Biochemist: The starting design is a 77-residue minibinder against a VapC family toxin from a type II toxin-antitoxin system of Gammaproteobacteria.

Target: MRSIILDTCAFLWWIDDSAELGEASKALIADPNNNIYVSAATAWEISIKTNLKKLTAPSNIPLVIQNQGFIEIPILGKHGEQAGQLPMHHKDPFDRVIISQAMESGYEVMTSDTKFSLYKTITVLDSRK

Starting binder: MSKEEEIFELLDALAELVAELNIKLPKYIRAVAYGKRLRNKFKEAKEGEKEKILKKLEVAEKYMEEMMKELEKIKNQ

The two are predicted to dock like this:
């Protein structure tokens, strides 16, 4: 049993059945013995980018998270504070929240963004594999 | 036992069953989606690709069998 947080891109790749999501990553997400988490930061990021017309995505992301059997991770004050204090390897505020949540939980993070691996206290899974 | 007490016990039993289903079944949603996606790819795949997809379908089928076992356990509680 593994506990894995999807970054925003991996979440969207799974929802869209994208070929860019690697076969090993698809198998991990499909395995019912794994707990698959999605941050509230992902819903926030998608909502902002969809409103700015920079992204096309389904409406009602919280419902999509629930209907996929994913577990939503709420953003707590400690996540916001820690995200502000992270080394500046990654500047994207949504990803910094996800990194903070991974550090607190000890969960693995599935992402294609190589900047995540610069944070040595988290375990990164390459979503392209 | 009074009629009211029998009704209340049935309602409690049903509530417990629904709660257990709501906890155990959602983890299989992604396995079902994965299996459906693989089935569609199998139908459109080239002959050389079908065997690789079929092996993944067998894994998805195993997850569906596990789900059915969970349903049987819950039904027999």
């Amino acid at each position: 049993m593994r506990s894995i947080i999807l970054d925003t891109c991996a979440f969207l790749w799974w929802i869209d059945d994208s070929a860019e999501l690697g076969e090993a990553s698809k198998a991990l997400i499909a395995d019912p013995n794994n707990n698959i988490y999605v941050s509230a930061a992902t819903a926030w990021e998608i909502s902002i980018k969809t409103n700015l017309k920079k992204l096309t995505a389904p409406s009602n992301i919280p419902l999509v998270i629930q209907n996929q059997g994913f577990i939503e991770i709420p953003i707590l004050g400690k996540h916001g504070e820690q995200a502000g204090q992270l080394p500046m390897h990654h500047k994207d505020p949504f990803d910094r929240v996800i990194i903070s949540q991974a550090m607190e939980s000890g969960y693995e993070v599935m992402t294609s963004d190589t900047k995540f691996s610069l944070y040595k206290t988290i375990t990164v899974l390459d979503s392209r594999k | 036992m009074s009629k009211e007490e029998e009704i209340f016990e049935l309602l409690d039993a049903l509530a417990e069953l629904v709660a257990e289903l709501n906890i155990k079944l959602p983890k299989y949603i992604r396995a079902v989606a994965y299996g459906k996606r693989l089935r569609n790819k199998f139908k459109e795949a080239k002959e050389g690709e079908k065997e690789k997809i079929l092996k993944k379908l067998e894994v998805a089928e195993k997850y569906m069998e596990e789900m059915m076992k969970e349903l049987e356990k819950i039904k027999n509680q």

How does it sit?

Structural biologist: Mainly on its second helix. Binder Arg30 lies against target Trp14, Ile29, Ile36 and Phe70 and hydrogen-bonds to the target backbone at Ile29, Asn34 and Gly69. Binder Arg37 bonds to the backbone of target Trp14 and Ile15. Binder Lys27, Tyr28 and, from the third helix, Tyr63 gather around target Pro32, while binder Lys41 and Lys56 form salt bridges with target Asp17 and Glu23, respectively.

All structures and binding outcomes here are computed predictions, with nothing measured. Each variant is built on and compared with the incumbent, the best design so far.

Biochemist: What do the binder swaps Tyr28Phe and Arg37Asn do?

Structural biologist: They make it far less likely to bind, by the model. No reliable pose emerges. Asparagine may be too short to reach the backbone of target Trp14 and Ile15, but binder Tyr28 also loses its hydroxyl, so the effects can't be separated.

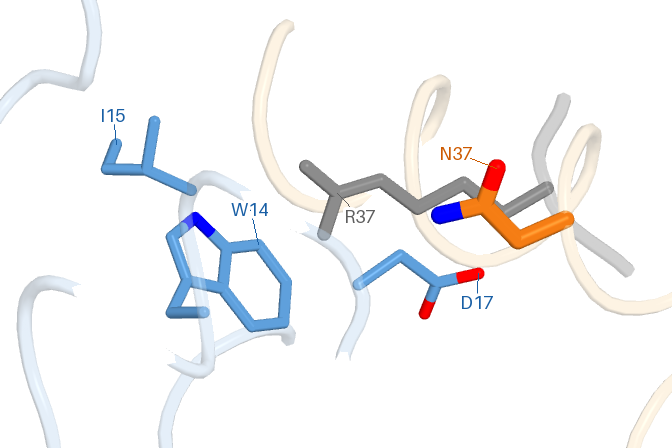
Arg37Asn near target Trp14, Ile15 and Asp17, with the old side chain gray, the new one orange and target residues blue. Each close-up shows one of several predicted models, with close polar atoms joined by dashes; the text follows the consensus of the predictions, so the two can differ.

Biochemist: And Ile29Arg with Lys52Trp?

Structural biologist: That is expected to be a much weaker binder. Binder Ile29 rests against target Asn67 and Gln68, and arginine trades this packing for a bond to the Asn67 backbone, perhaps a poor exchange. Position 52, on the third helix, has no lasting target contact either way.

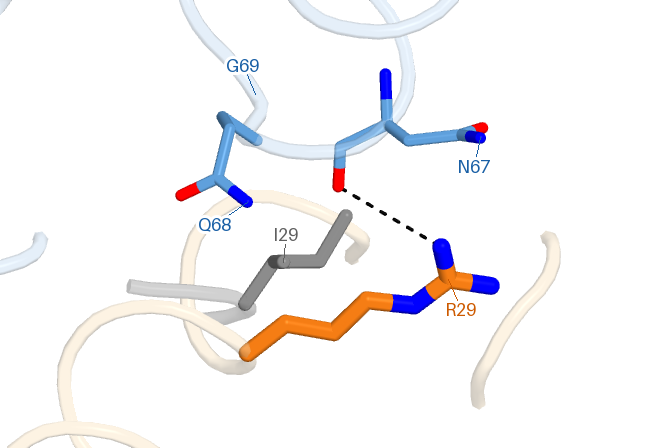
Ile29Arg beside target Asn67, Gln68 and Gly69.

Biochemist: What about Lys41Arg with Glu66Asp?

Structural biologist: By the model, it is about as likely to bind as the incumbent, which stays. Arg41 keeps the bridge to target Asp17 and adds one to Glu23, but remains near the target's positive Lys26. Asp66 gives up glutamate's faint contact with target Pro32 and Asn33.

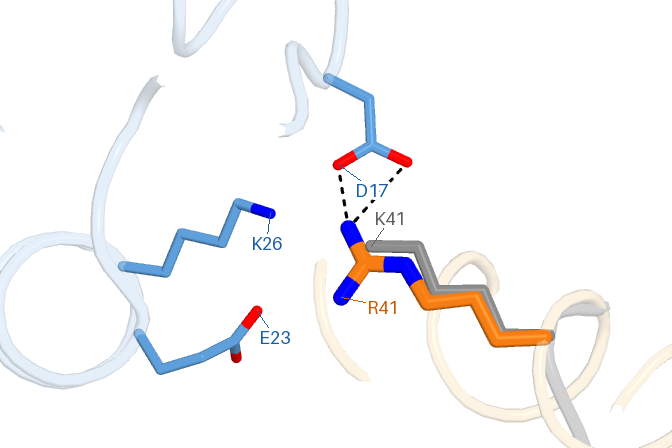
Lys41Arg with target Asp17, Glu23 and Lys26.

Biochemist: Arg30Asp and Ala31Asn?

Structural biologist: Binding becomes far less likely, by the model, and no dependable pose remains. Short, negative aspartate cannot donate arginine's hydrogen bonds to backbone carbonyls, a plausible cause. Asn31 also adds bulk where alanine only grazes target Ala30 and Pro32.

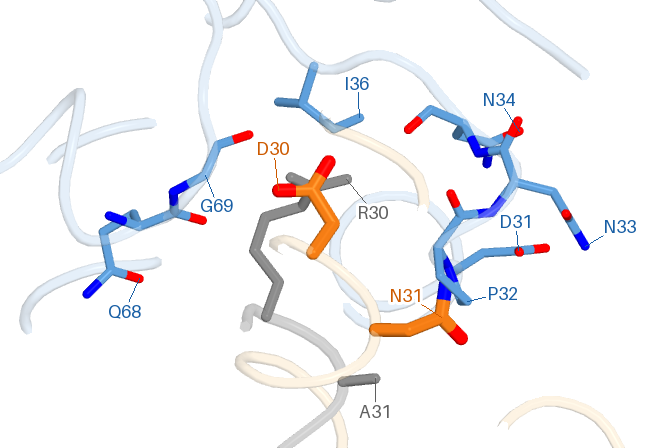
Arg30Asp and Ala31Asn laid onto the earlier pose, near target Pro32, Asn34 and Gly69.

Biochemist: How does Tyr28Phe with Tyr63Asp fare?

Structural biologist: A much weaker binder is expected, with its placement uncertain. Both tyrosines lie against target Pro32, and Tyr63 also meets target Asp31. Aspartate removes a ring and might repel that acidic neighbor.

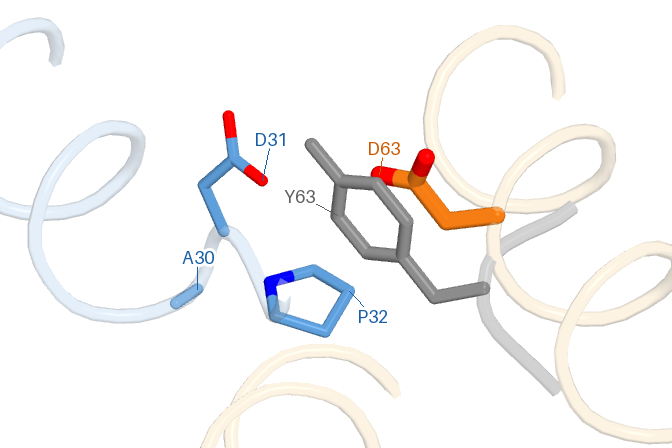
Tyr63Asp beside target Ala30, Asp31 and Pro32.

Biochemist: And Tyr28Phe with Lys41Glu?

Structural biologist: This variant is less likely to bind, by the model. Phe28 leaves target Pro32, Glu41 loses the bridge to target Asp17, and binder Ile29 slips off target Asn67. New packing elsewhere, including binder Tyr34 on target Ala27, apparently doesn't compensate.

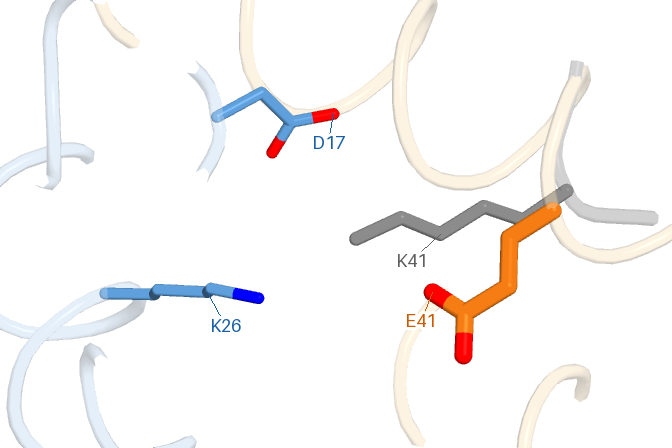
Lys41Glu with target Asp17 and Lys26.

Biochemist: What of Arg30Trp plus Arg37Met?

Structural biologist: It is expected to be a far weaker binder. There is no trustworthy pose to inspect, but both arginines normally bond to target backbone, and hydrophobic bulk seems a poor substitute.

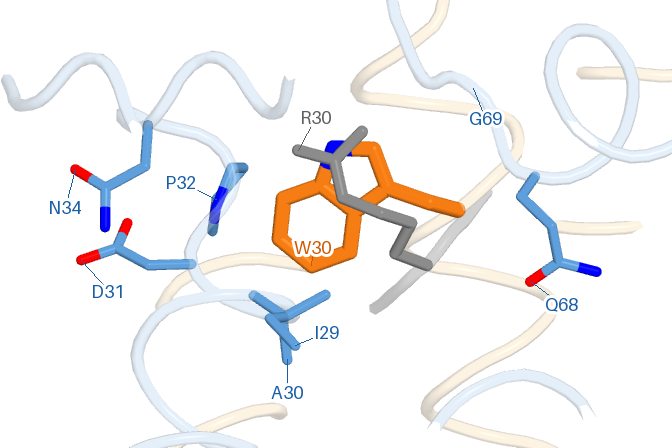
Arg30Trp among target Ile29, Pro32, Asn34 and Gly69.

Biochemist: Arg30Ile plus Arg37Lys?

Structural biologist: That is also far less likely to bind, by the model, with no settled pose. Isoleucine's side chain cannot hydrogen-bond, and lysine keeps the charge without arginine's flat, multi-donor guanidinium group. Either loss could matter.

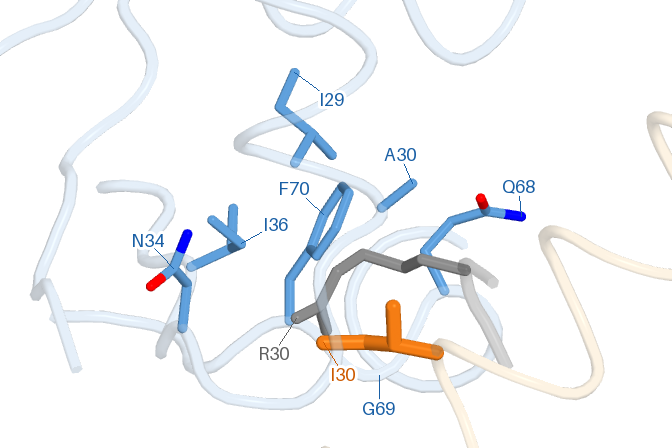
Arg30Ile near target Ile29, Ile36 and Phe70.

Biochemist: What happens with Pro26Leu and Lys41Glu?

Structural biologist: Predicted binding is essentially unchanged, so the incumbent stays. Leu26 brushes target Gln66 and Gln68 as well as the Gly69 that proline grazes. Glu41 loses the bridge to target Asp17 and sits near the target's like-charged Glu23, while binder Arg30 gains a bond to the target's Gln68 backbone. That bridge seems dispensable here.

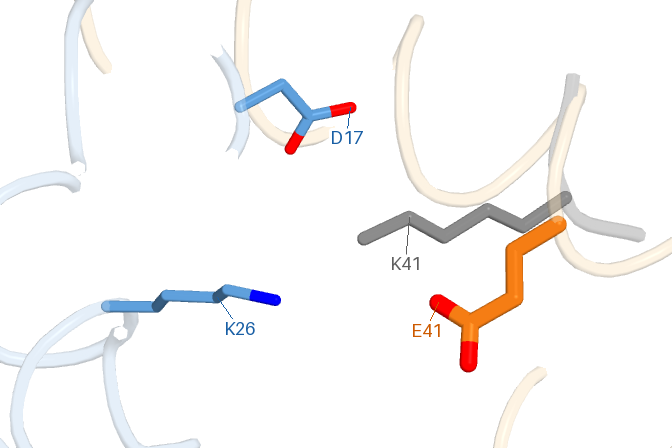
Lys41Glu shown with target Asp17 and Lys26.

Biochemist: Tyr28Gln and Tyr34Gln?

Structural biologist: A weaker binder is expected. Gln34 still meets target Ala30, but Gln28 lets go of target Pro32. Despite some new contacts, binder Arg30 stops packing against target Trp14 and Ile29, so the rings may help seat the helix.

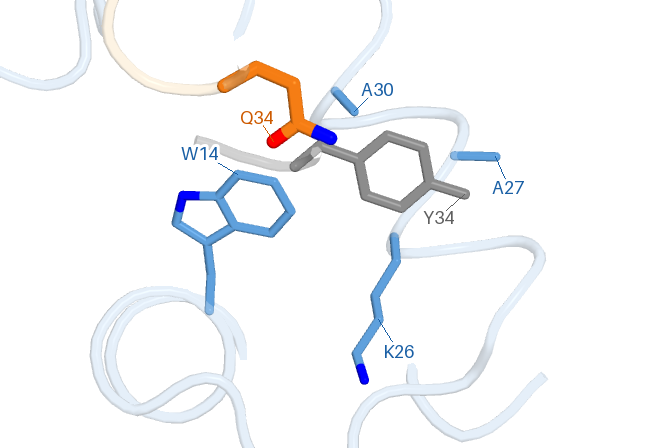
Tyr34Gln near target Trp14, Ala27 and Ala30.

Biochemist: How about Phe8Tyr with Arg37Lys?

Structural biologist: By the model, it is much less likely to bind, and its pose is unresolved. Phe8, on the first helix, has no stable target contact. Suspicion therefore falls on losing Arg37's backbone bonds, although Tyr8 could disturb the binder's fold.

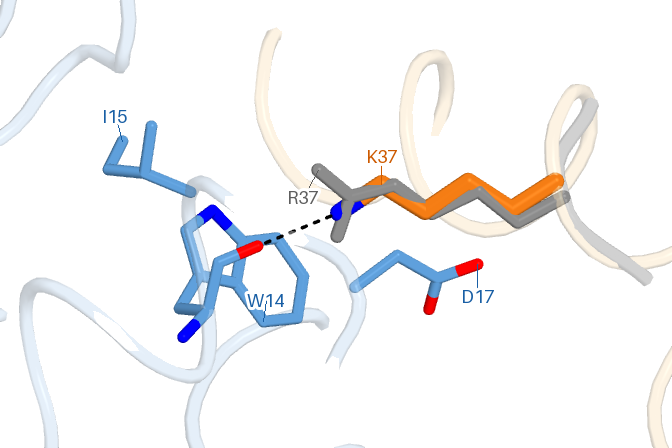
Arg37Lys beside target Trp14, Ile15 and Asp17.

Biochemist: Ile29Glu with Arg37Met?

Structural biologist: This one is expected to be a weaker binder. The pose shifts, and Glu29 loses isoleucine's hold on target Asn67 and Gln68. Met37, unable to donate arginine's hydrogen bonds, only skims target Trp14.

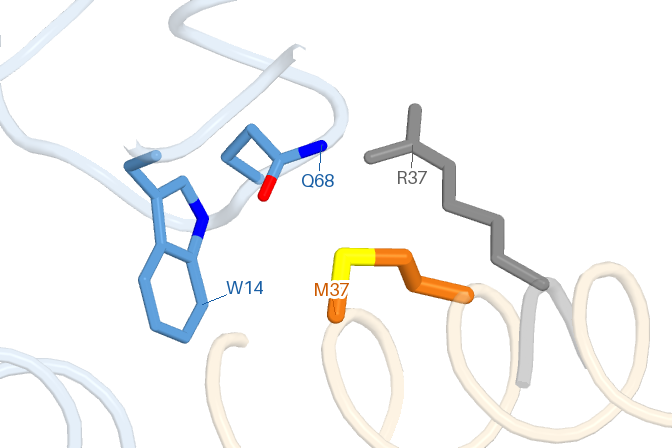
Arg37Met with target Trp14 and Gln68, the old binder laid onto the new pose.

Biochemist: And Tyr28Met with Arg30Asn?

Structural biologist: The pair makes binding far less likely, by the model, and leaves no convincing pose. Asparagine can donate hydrogen bonds but may be too small to fill arginine's place, while methionine removes the ring beside target Pro32.

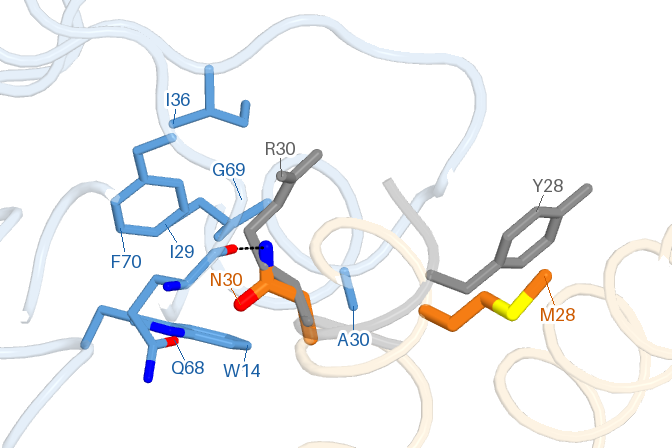
Arg30Asn and Tyr28Met with target Trp14, Ile29, Ile36 and Phe70.

Biochemist: What about Arg30His with Lys41Arg?

Structural biologist: It is more likely to bind, by the model, and becomes the incumbent, carrying both swaps forward. His30 gives up arginine's packing but bonds to the backbone of target Ile29, Ala30 and Gln68 and rests against Ala30, Pro32 and Gly69. Arg41 bridges to target Asp17 without crowding Lys26. Binder Pro26 and Tyr34 gain contact with target Ile71 and Trp14, respectively, while binder Tyr28 leaves target Pro32. Neither swap can take sole credit.

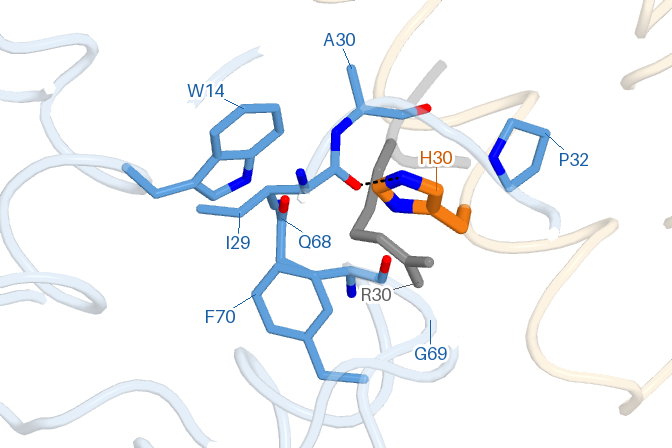
Arg30His among target Ile29, Ala30, Pro32, Gln68 and Gly69.

Biochemist: How does His30Arg with Val59Ile fare?

Structural biologist: It is expected to be a weaker binder than the new incumbent. Arg30 recovers its original contacts, but binder Pro26, Ile29 and Tyr34 come away from target Ile71, Gly69 and Trp14, respectively, which may be the cost. Position 59 has no persistent target contact before or after, though isoleucine might alter how the helices pack.

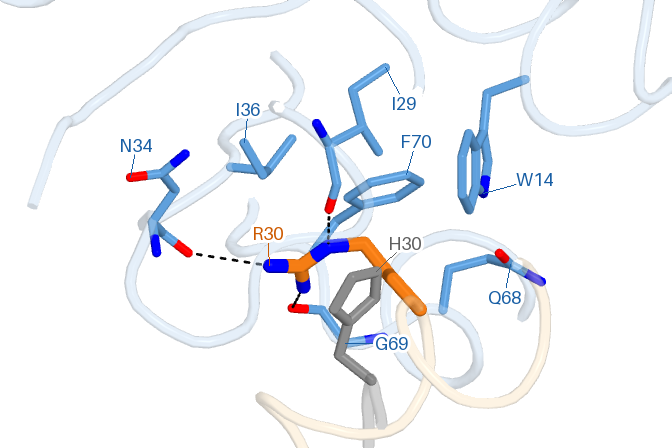
His30Arg near target Trp14, Ile29, Asn34, Ile36 and Phe70.

Biochemist: Leu25Glu with His30Glu?

Structural biologist: That is far less likely to bind, by the model. The binder adopts a different pose, with Glu30 against target Asn35 and histidine's backbone bonds gone. A carboxylate probably suits those carbonyl oxygens poorly. Position 25, in a binder loop, makes no lasting target contact as either residue.

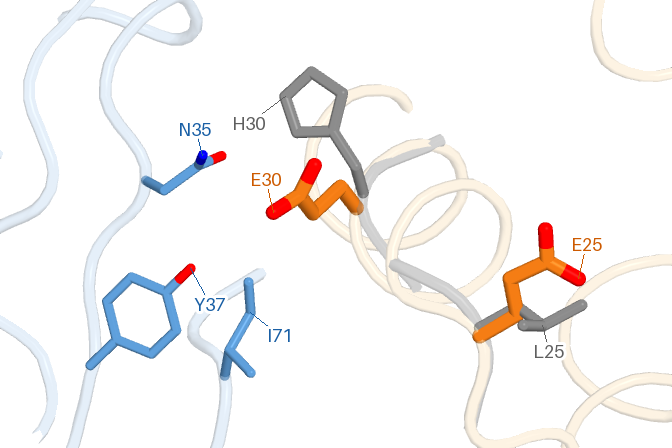
His30Glu and Leu25Glu with target Asn35, Tyr37 and Ile71, the old binder laid onto the new pose.

Biochemist: And Leu25Glu with His30Arg?

Structural biologist: This is expected to be a far stronger binder, and it becomes the incumbent. Arg30 replaces histidine's contacts with bonds to the backbone of target Ile29, Pro32, Asn34 and Gly69 and packing against Ile36, Gln68, Gly69 and Phe70. Binder Arg37 again rests against target Asp17. Yet restoring arginine alongside Val59Ile lowers predicted binding, so context seems to matter. Glu25 has no stable target contact, and the contacts don't explain its part.

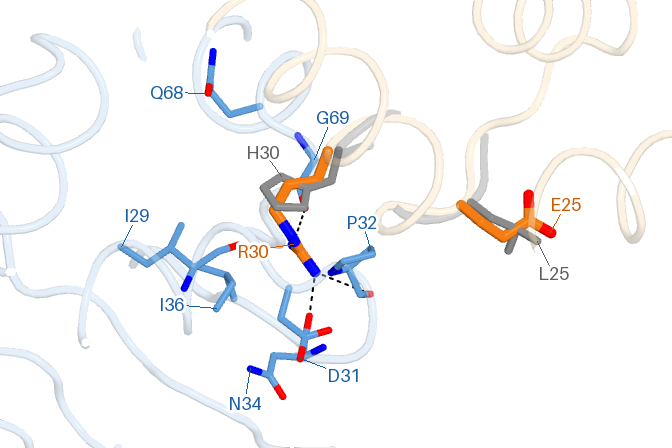
His30Arg and Leu25Glu with target Ile29, Pro32, Asn34, Ile36 and Gly69.

Biochemist: Which design is best overall?

Structural biologist: That last variant, which is far more likely to bind than the start, by the model. With arginine back at position 30, its only net swaps are Leu25Glu and Lys41Arg.

Final binder: MSKEEEIFELLDALAELVAELNIKEPKYIRAVAYGKRLRNRFKEAKEGEKEKILKKLEVAEKYMEEMMKELEKIKNQ

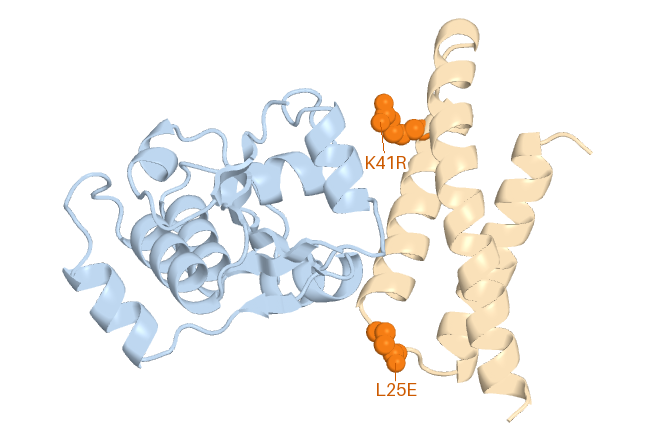
The final complex, with the target pale blue, the binder pale orange and the side chains that differ from the start as orange spheres.

Biochemist: So what does this target want from a binder?

Structural biologist: The predictions favor a helix that offers hydrogen-bond donors to the target's backbone. At binder position 30 that means arginine, or histidine in some settings, reaching the carbonyls around target Ile29 and Gly69. At 37 it means arginine, against target Trp14 and Asp17.

Around these, they favor nonpolar packing: binder Pro26 and Ile29 by target Gly69, binder Tyr34 on target Trp14 and Ala30, and binder Tyr63, Met67 and Lys27 on target Pro32. Binder Arg41 and Lys56 pair with target Asp17 and Glu23, though the charge at 41 looks negotiable. Glu25 is worth keeping, even with its role unclear.

They disfavor acidic, small or largely hydrophobic side chains at 30, a charge at 29, an acid at 63, and every replacement tried for Tyr28 or Arg37, even phenylalanine and lysine, respectively. Because the swaps come in pairs, each of these preferences remains an inference.